Student: The target is methylated-DNA--protein-cysteine methyltransferase, a DNA repair protein, from an Acidobacteriota bacterium.

Its sequence is: MEIPIVTALYCDIVPTPIGPVRLLGSEDAIEQLFLTEDGPPPGAVLRPNFGGFAARLRAYFGGDVQALETLPVNPPGTPFQQEVWRELRRVGPGSTVSYGELAKRVQRPDASRAVGMANARNPVALVIPCHRVIGSNGKLTGYAYGLDAKRWLLRHEGALLL

The starting design, an 88-residue minibinder, is: HDDEARRSLFEAMREQMRAMLAESGDMSAESRATIEELLDLLERMANGREDVSDDELNEFLDELDDDDFDWALYFMQMFQRFLQLRAQ

Structure prediction before any mutation:
């Protein structure tokens, strides 16, 4: 186990129309993004706009729905989880996907449940767009941050009206 | 008091399950019982019960039919958020 780099880990807290977002990461990449009112975890150093990421979040919520698409991420996870998250990022704003469709995209059509679990364990919300995964029946059900937030995001991106 | 708040949070998750049923159509009695079992498993994991592992959770999830798995997936996403809020 590597020594935690928490003392070099930056934290930023960004207000958004769907609530505050807490970013954790380095100048080079985002490692976690959650919608939460919690402050920085122990050992993290508050550093506003580290990596320019808060500015990109503000642009996204301000109408530039493409602003998050190229942000660097370094999500902790297994190689399989990271492959799923990379493919999920190819689902652009205005589009949605089921976990079965996503499993086909990672060329593991028999692994739709493992893909769904990888989506559920996504540590970098918004940038890895787990809100764009919908149920096999096409319905918006459950979202870790509430259905209102999920609807807001999909409507903001132009997907909900499809 | 912390234990009481934790129990209240899990009750809120169960209330959210009922709300999701109302939005998504009927949840069968069998599916409801299955989701309740998942919530019990997640509560044991949240309380630091070392006898519950990711393998045990994955085994439970692998046995679900597709509709129950869709329900479980949404609860897993909410549970992930709960853990992040508590683990601070």
């Amino acid at each position: 186990m590597e020594i935690p780099i928490v003392t070099a880990l930056y934290c930023d807290i960004v207000p958004t129309p769907i609530g505050p977002v807490r970013l954790l990461g380095s100048e080079d990449a985002i490692e976690q993004l959650f919608l939460t009112e919690d402050g920085p975890p122990p050992g993290a150093v508050l550093r506003p706009n580290f990596g320019g990421f808060a500015a990109r979040l503000r642009a996204y919520f301000g109408g530039d729905v493409q602003a998050l698409e190229t942000l660097p991420v370094n999500p902790p996870g297994t190689p399989f989880q990271q492959e799923v998250w990379r493919e999920l990022r190819r689902v652009g704003p205005g589009s949605t996907v089921s976990y079965g469709e996503l499993a086909k995209r990672v060329q593991r059509p028999d692994a739709s449940r493992a893909v769904g679990m990888a989506n559920a364990r996504n540590p970098v919300a918004l940038v890895i767009p787990c809100h764009r995964v919908i149920g096999s029946n096409g319905k918006l059900t459950g979202y870790a941050y509430g259905l209102d937030a999920k609807r807001w995001l999909l409507r903001h991106e132009g997907a909900l009206l499809l | 008091h912390d234990d009481e708040a934790r129990r209240s949070l899990f009750e809120a998750m169960r209330e959210q399950m009922r709300a999701m049923l109302a939005e998504s159509g009927d949840m069968s009695a069998e599916s409801r019982a299955t989701i309740e079992e998942l919530l019990d498993l997640l509560e044991r994991m949240a309380n630091g019960r070392e006898d519950v592992s990711d393998d045990e959770l994955n085994e439970f999830l692998d046995e679900l039919d597709d509709d129950d798995f869709d329900w479980a997936l949404y609860f897993m996403q909410m549970f992930q958020r709960f853990l992040q809020l508590r683990a601070q």

What is the site like?

Tutor: It combines helices, strands and loops, with a mix of aromatic, small and charged side chains. All structures and binding effects here are predicted by computer, and none is measured. The starting design has no reliable placement on the target.

Student: What does p.Ser24Asn do in a binder loop?

Tutor: It is predicted to be tolerated, with essentially no change. Exchanging one small polar residue for another leaves the placement uncertain. The starting design remains the reference, the best so far, on which each variant is built.

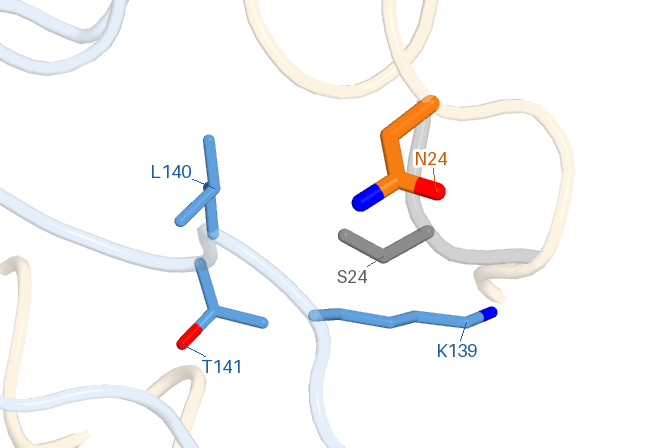
The p.Ser24Asn replacement with target Lys139, Leu140 and Thr141; close-ups show the old side chain in gray, the new in orange and target residues in blue. The close-ups each come from a single predicted structure, whose polar contacts are dashed; only those that persist from model to model count as bonds in the text.

Student: And p.Leu64Ile, in the loop before the binder's fourth helix?

Tutor: That underperforms in silico and is dropped. Isoleucine branches closer to the backbone, but neither design docks convincingly, so contacts offer no explanation.

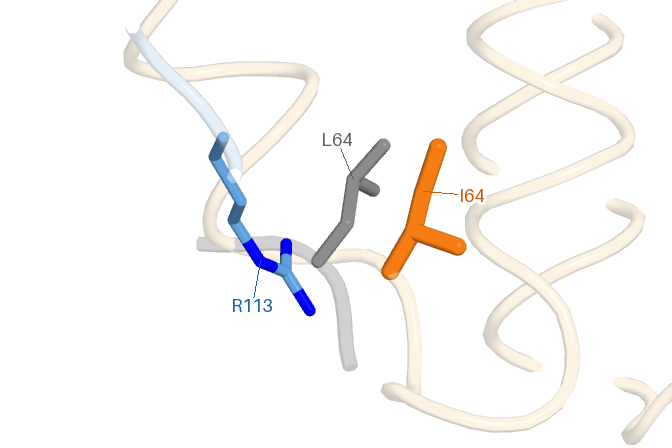
The p.Leu64Ile replacement with target Arg113.

Student: What about p.Asp70Glu/p.Met78His, both in the fourth helix?

Tutor: Expected affinity stays about level. Lengthening the acid and putting a polar ring in place of methionine leaves the docking unresolved, and the reference stands.

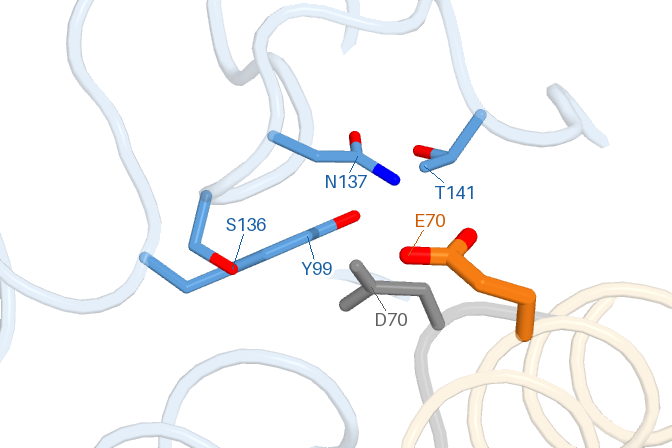
The p.Asp70Glu replacement with target Tyr99, Ser136, Asn137 and Thr141.

Student: How does p.Asp66Tyr fare, at the start of that helix?

Tutor: It is predicted to be damaging, so aspartate stays. Acidic residues often stabilize a helix's first turn, which may matter here, but there are no dependable contacts to consult.

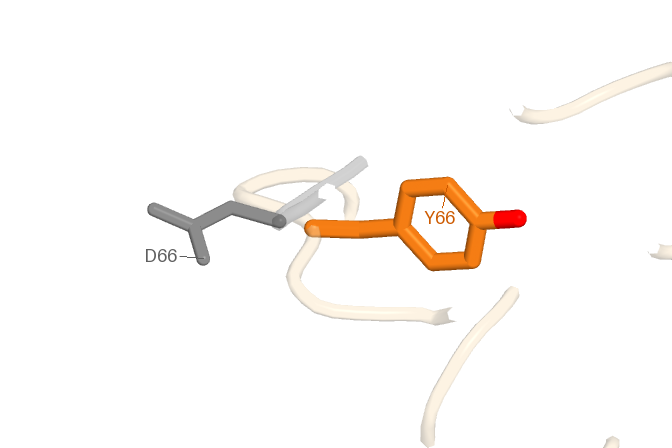
The p.Asp66Tyr replacement, with the old binder laid onto the new pose and no target residue near enough to draw.

Student: And p.Asp54Trp/p.Leu73Gln, in the third and fourth helices?

Tutor: The modelled interaction gets weaker, and both are discarded. An acid becomes a bulky aromatic and a hydrophobic residue turns polar. With the placement still uncertain, neither can be singled out.

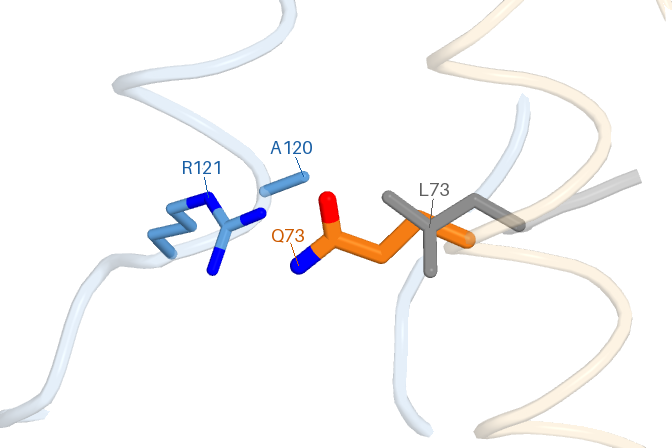
The p.Leu73Gln replacement with target Ala120 and Arg121, the old binder laid onto the new pose.

Student: What happens with p.Asn58Leu in the third helix?

Tutor: This variant is predicted to bind more tightly and becomes the reference. The binder now has a credible placement, with Leu58 resting against target Arg113, Ala114 and Met117. Alanine, methionine and the arginine's carbon stem form a greasy patch that probably suits leucine better than polar asparagine.

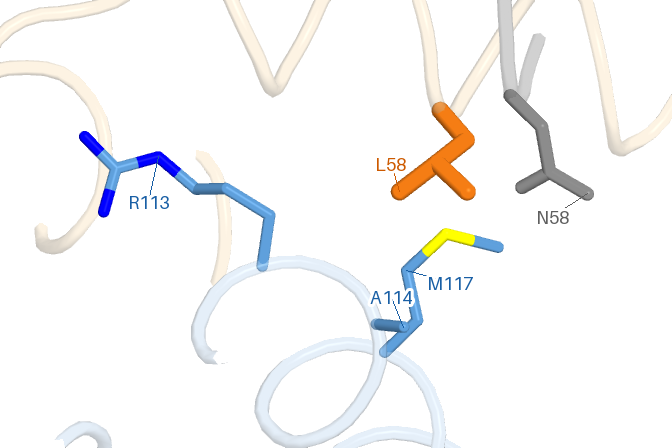
The p.Asn58Leu replacement with target Arg113, Ala114 and Met117.

Student: What does p.Leu58Phe/p.Tyr74Phe do?

Tutor: It is expected to reduce affinity sharply. In the reference, Leu58 covers that patch and Tyr74, in the fourth helix, lies against target Tyr143. The variant cannot be placed reliably. The ring at 58 may be too bulky, or the hydroxyl at 74 may matter; the pair cannot tell us which. Neither is kept.

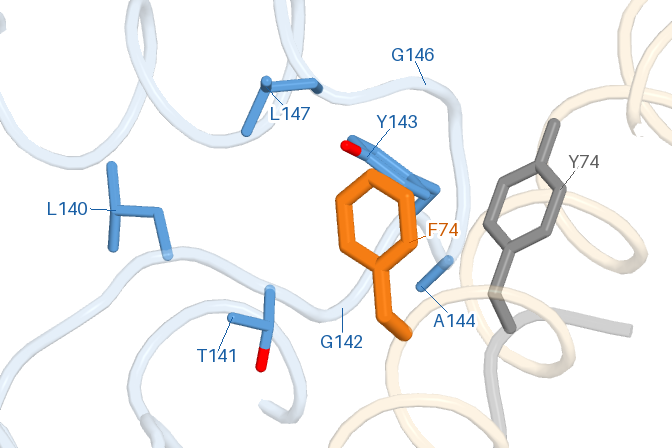
The p.Tyr74Phe replacement with target Gly142, Tyr143 and Ala144, the variant laid onto the earlier design's pose.

Student: And p.Leu64Gln/p.Phe69Leu?

Tutor: The pair is predicted to be damaging and is set aside. Binder Leu64 makes a backbone hydrogen bond to target Arg113, while Phe69, in the fourth helix, meets target Tyr99, Arg113 and Gly116. After the replacements, the docking becomes uncertain. Leucine may cover less surface than the ring, or glutamine may unsettle the loop.

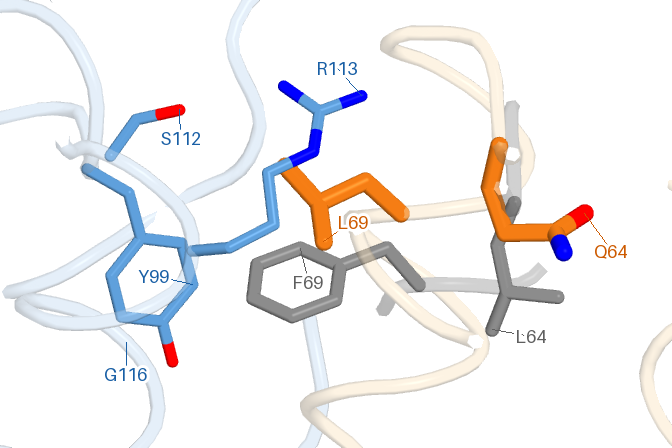
The p.Leu64Gln/p.Phe69Leu replacements with target Tyr99, Ser112, Arg113 and Gly116.

Student: How about p.Leu73Ile?

Tutor: It outperforms the reference in silico and takes its place. Leucine touches target Tyr99 and Gly116; isoleucine keeps these and adds Ala120. Its shape seems to fit the shallow surface left by glycine and alanine, though binder Gln84 loses a hydrogen bond to the backbone of target Arg121.

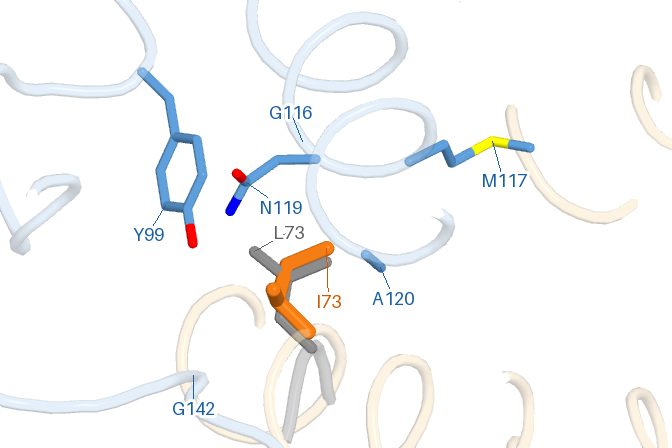
The p.Leu73Ile replacement with target Tyr99, Gly116 and Ala120.

Student: What comes of p.Tyr74Glu?

Tutor: Predicted binding is far weaker, so tyrosine stays. Its ring lies over target Gly142 and Tyr143, whereas glutamate leaves the binder without a dependable placement. A flexible acid is probably a poor substitute on that uncharged loop. Since the variant containing Phe74 also falls sharply, I would not assume that any aromatic will do.

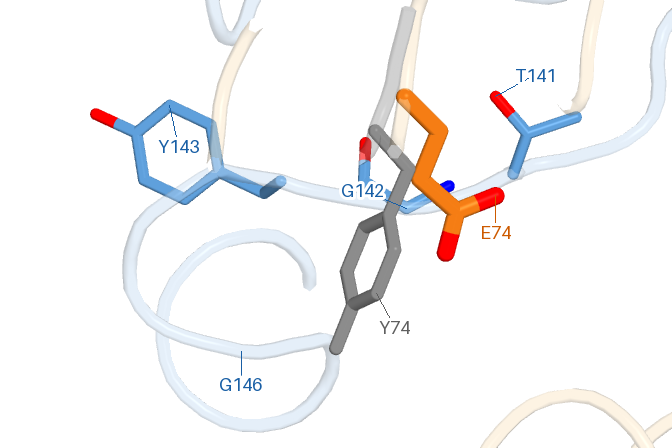
The p.Tyr74Glu replacement with target Thr141, Gly142 and Tyr143.

Student: And p.Leu85Lys/p.Gln88Asn, at the binder's C-terminal end?

Tutor: The modelled interaction weakens, and the reference is unchanged. Leu85 sits against target Phe34 and Thr36, and lysine trades those contacts for a salt bridge with Asp38. Gln88 leans on target Pro41, while the shorter asparagine only grazes Arg22, Pro41 and Pro42. Either loss of packing could contribute.

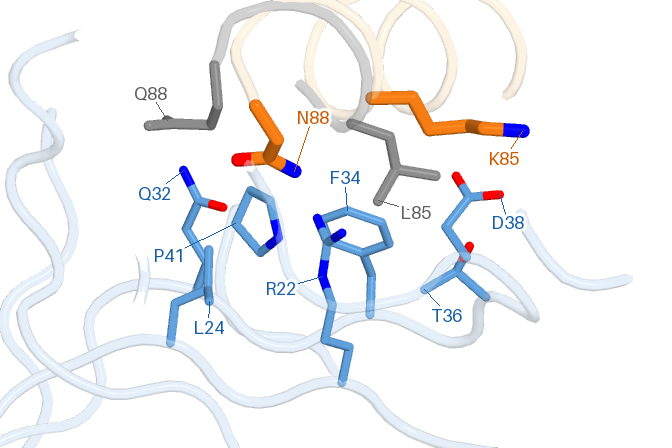
The p.Leu85Lys/p.Gln88Asn replacements with target Arg22, Phe34, Thr36, Asp38 and Pro41.

Student: What about p.Leu85Lys alone?

Tutor: It too underperforms in silico and is dropped. Lysine again leaves target Phe34 and Thr36, this time touching Asp38 without a salt bridge. This replacement is thus unfavorable by itself, probably because it gives up leucine's hydrophobic contact.

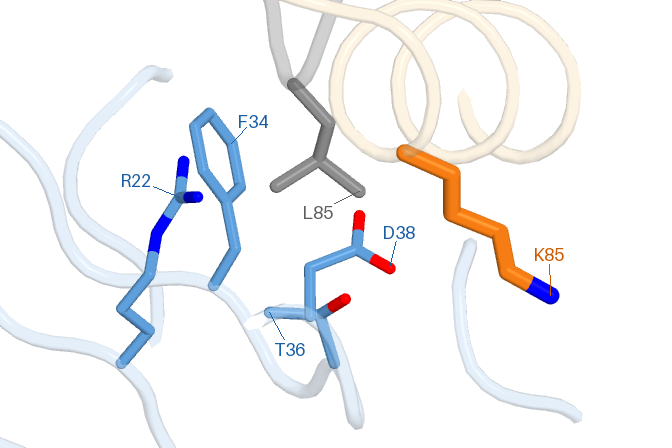
The p.Leu85Lys replacement with target Phe34, Thr36 and Asp38.

Student: What is the result of p.Ser28Thr/p.Met45Asn?

Tutor: Together they are predicted to be advantageous, and both carry forward. Binder position 28, in a loop, has no consistent target contact either way. In the second helix, Met45 only brushes target Arg121, whereas asparagine hydrogen-bonds to it. An amide oxygen suits arginine's donor groups, making this the likelier cause, though neither replacement is assessed alone.

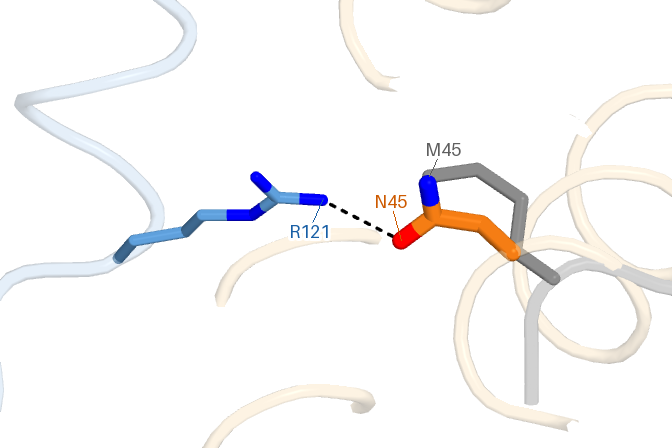
The p.Met45Asn replacement with target Arg121.

Student: And p.Ile73Leu/p.Leu85Glu?

Tutor: They are expected to reduce affinity and are not retained. Going back to Leu73 forfeits target Ala120. Glu85 hydrogen-bonds to target Thr36 but loses Phe34 and brings its negative charge near Asp38. Binder Arg81 also loses target Phe34, although Gln88 gains Pro42. Both replacements plausibly contribute, given the earlier results at these positions.

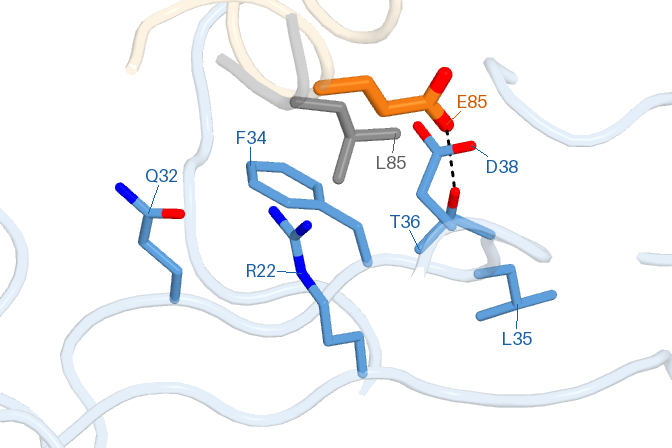
The p.Leu85Glu replacement with target Phe34, Thr36 and Asp38.

Student: What does p.Asp62Glu/p.Gln84Met do?

Tutor: The modelled interaction gets stronger, making this the reference. Position 62, in the third helix, touches target Arg113 with either acid. In the fourth helix, Met84 keeps glutamine's contact with target Phe34 and adds Gln32. Binder Gln88 gains target Pro42, while binder Asp66 loses its hydrogen bond to target Ser136. Methionine may suit the aromatic surface better, but the credit belongs to the pair.

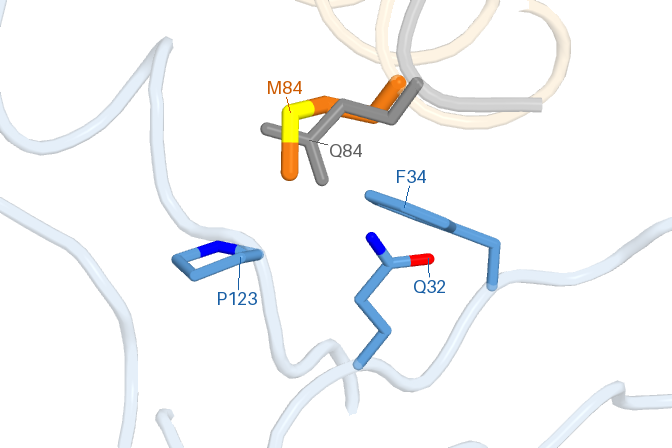
The p.Gln84Met replacement with target Gln32, Phe34 and Pro123.

Student: Which design is best overall?

Tutor: That last one, which is predicted to bind far more tightly than the start and has a confidently modelled interface. It carries p.Ser28Thr/p.Met45Asn/p.Asn58Leu/p.Asp62Glu/p.Leu73Ile/p.Gln84Met.

Its sequence is: HDDEARRSLFEAMREQMRAMLAESGDMTAESRATIEELLDLLERNANGREDVSDDELLEFLEELDDDDFDWAIYFMQMFQRFLMLRAQ

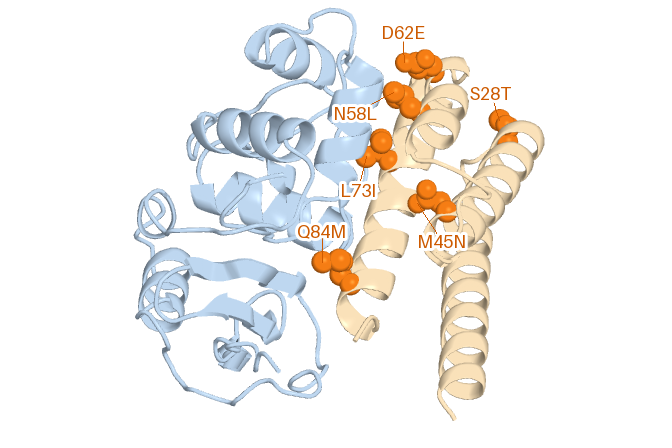
The final complex, with the target pale blue, the binder pale orange and side chains that differ from the start as orange spheres.

Student: So what does this target want from a binder?

Tutor: The predictions favor hydrophobic side chains along the target helix from Arg113 to Ala120: binder Leu58 and Ile73 have the clearest support, with Leu57, Leu61, Phe69 and Met76 alongside. They also favor Tyr74 against target Gly142 and Tyr143, and nonpolar Met84 and Leu85 on target Phe34, which binder Arg81 touches too.

Polar partners surround this packing in the final model. Binder Asn45 and Asp54 engage target Arg121, binder Asp66 pairs with target Arg113, and binder Arg86 with target Asp38, though these bonds' individual worth is unknown.

The predictions argue against glutamate at 74 or a charge at 85, and less firmly against phenylalanine at 58 or 74 and a smaller residue at 69. Here, a new salt bridge or hydrogen bond does not appear to repay lost hydrophobic packing.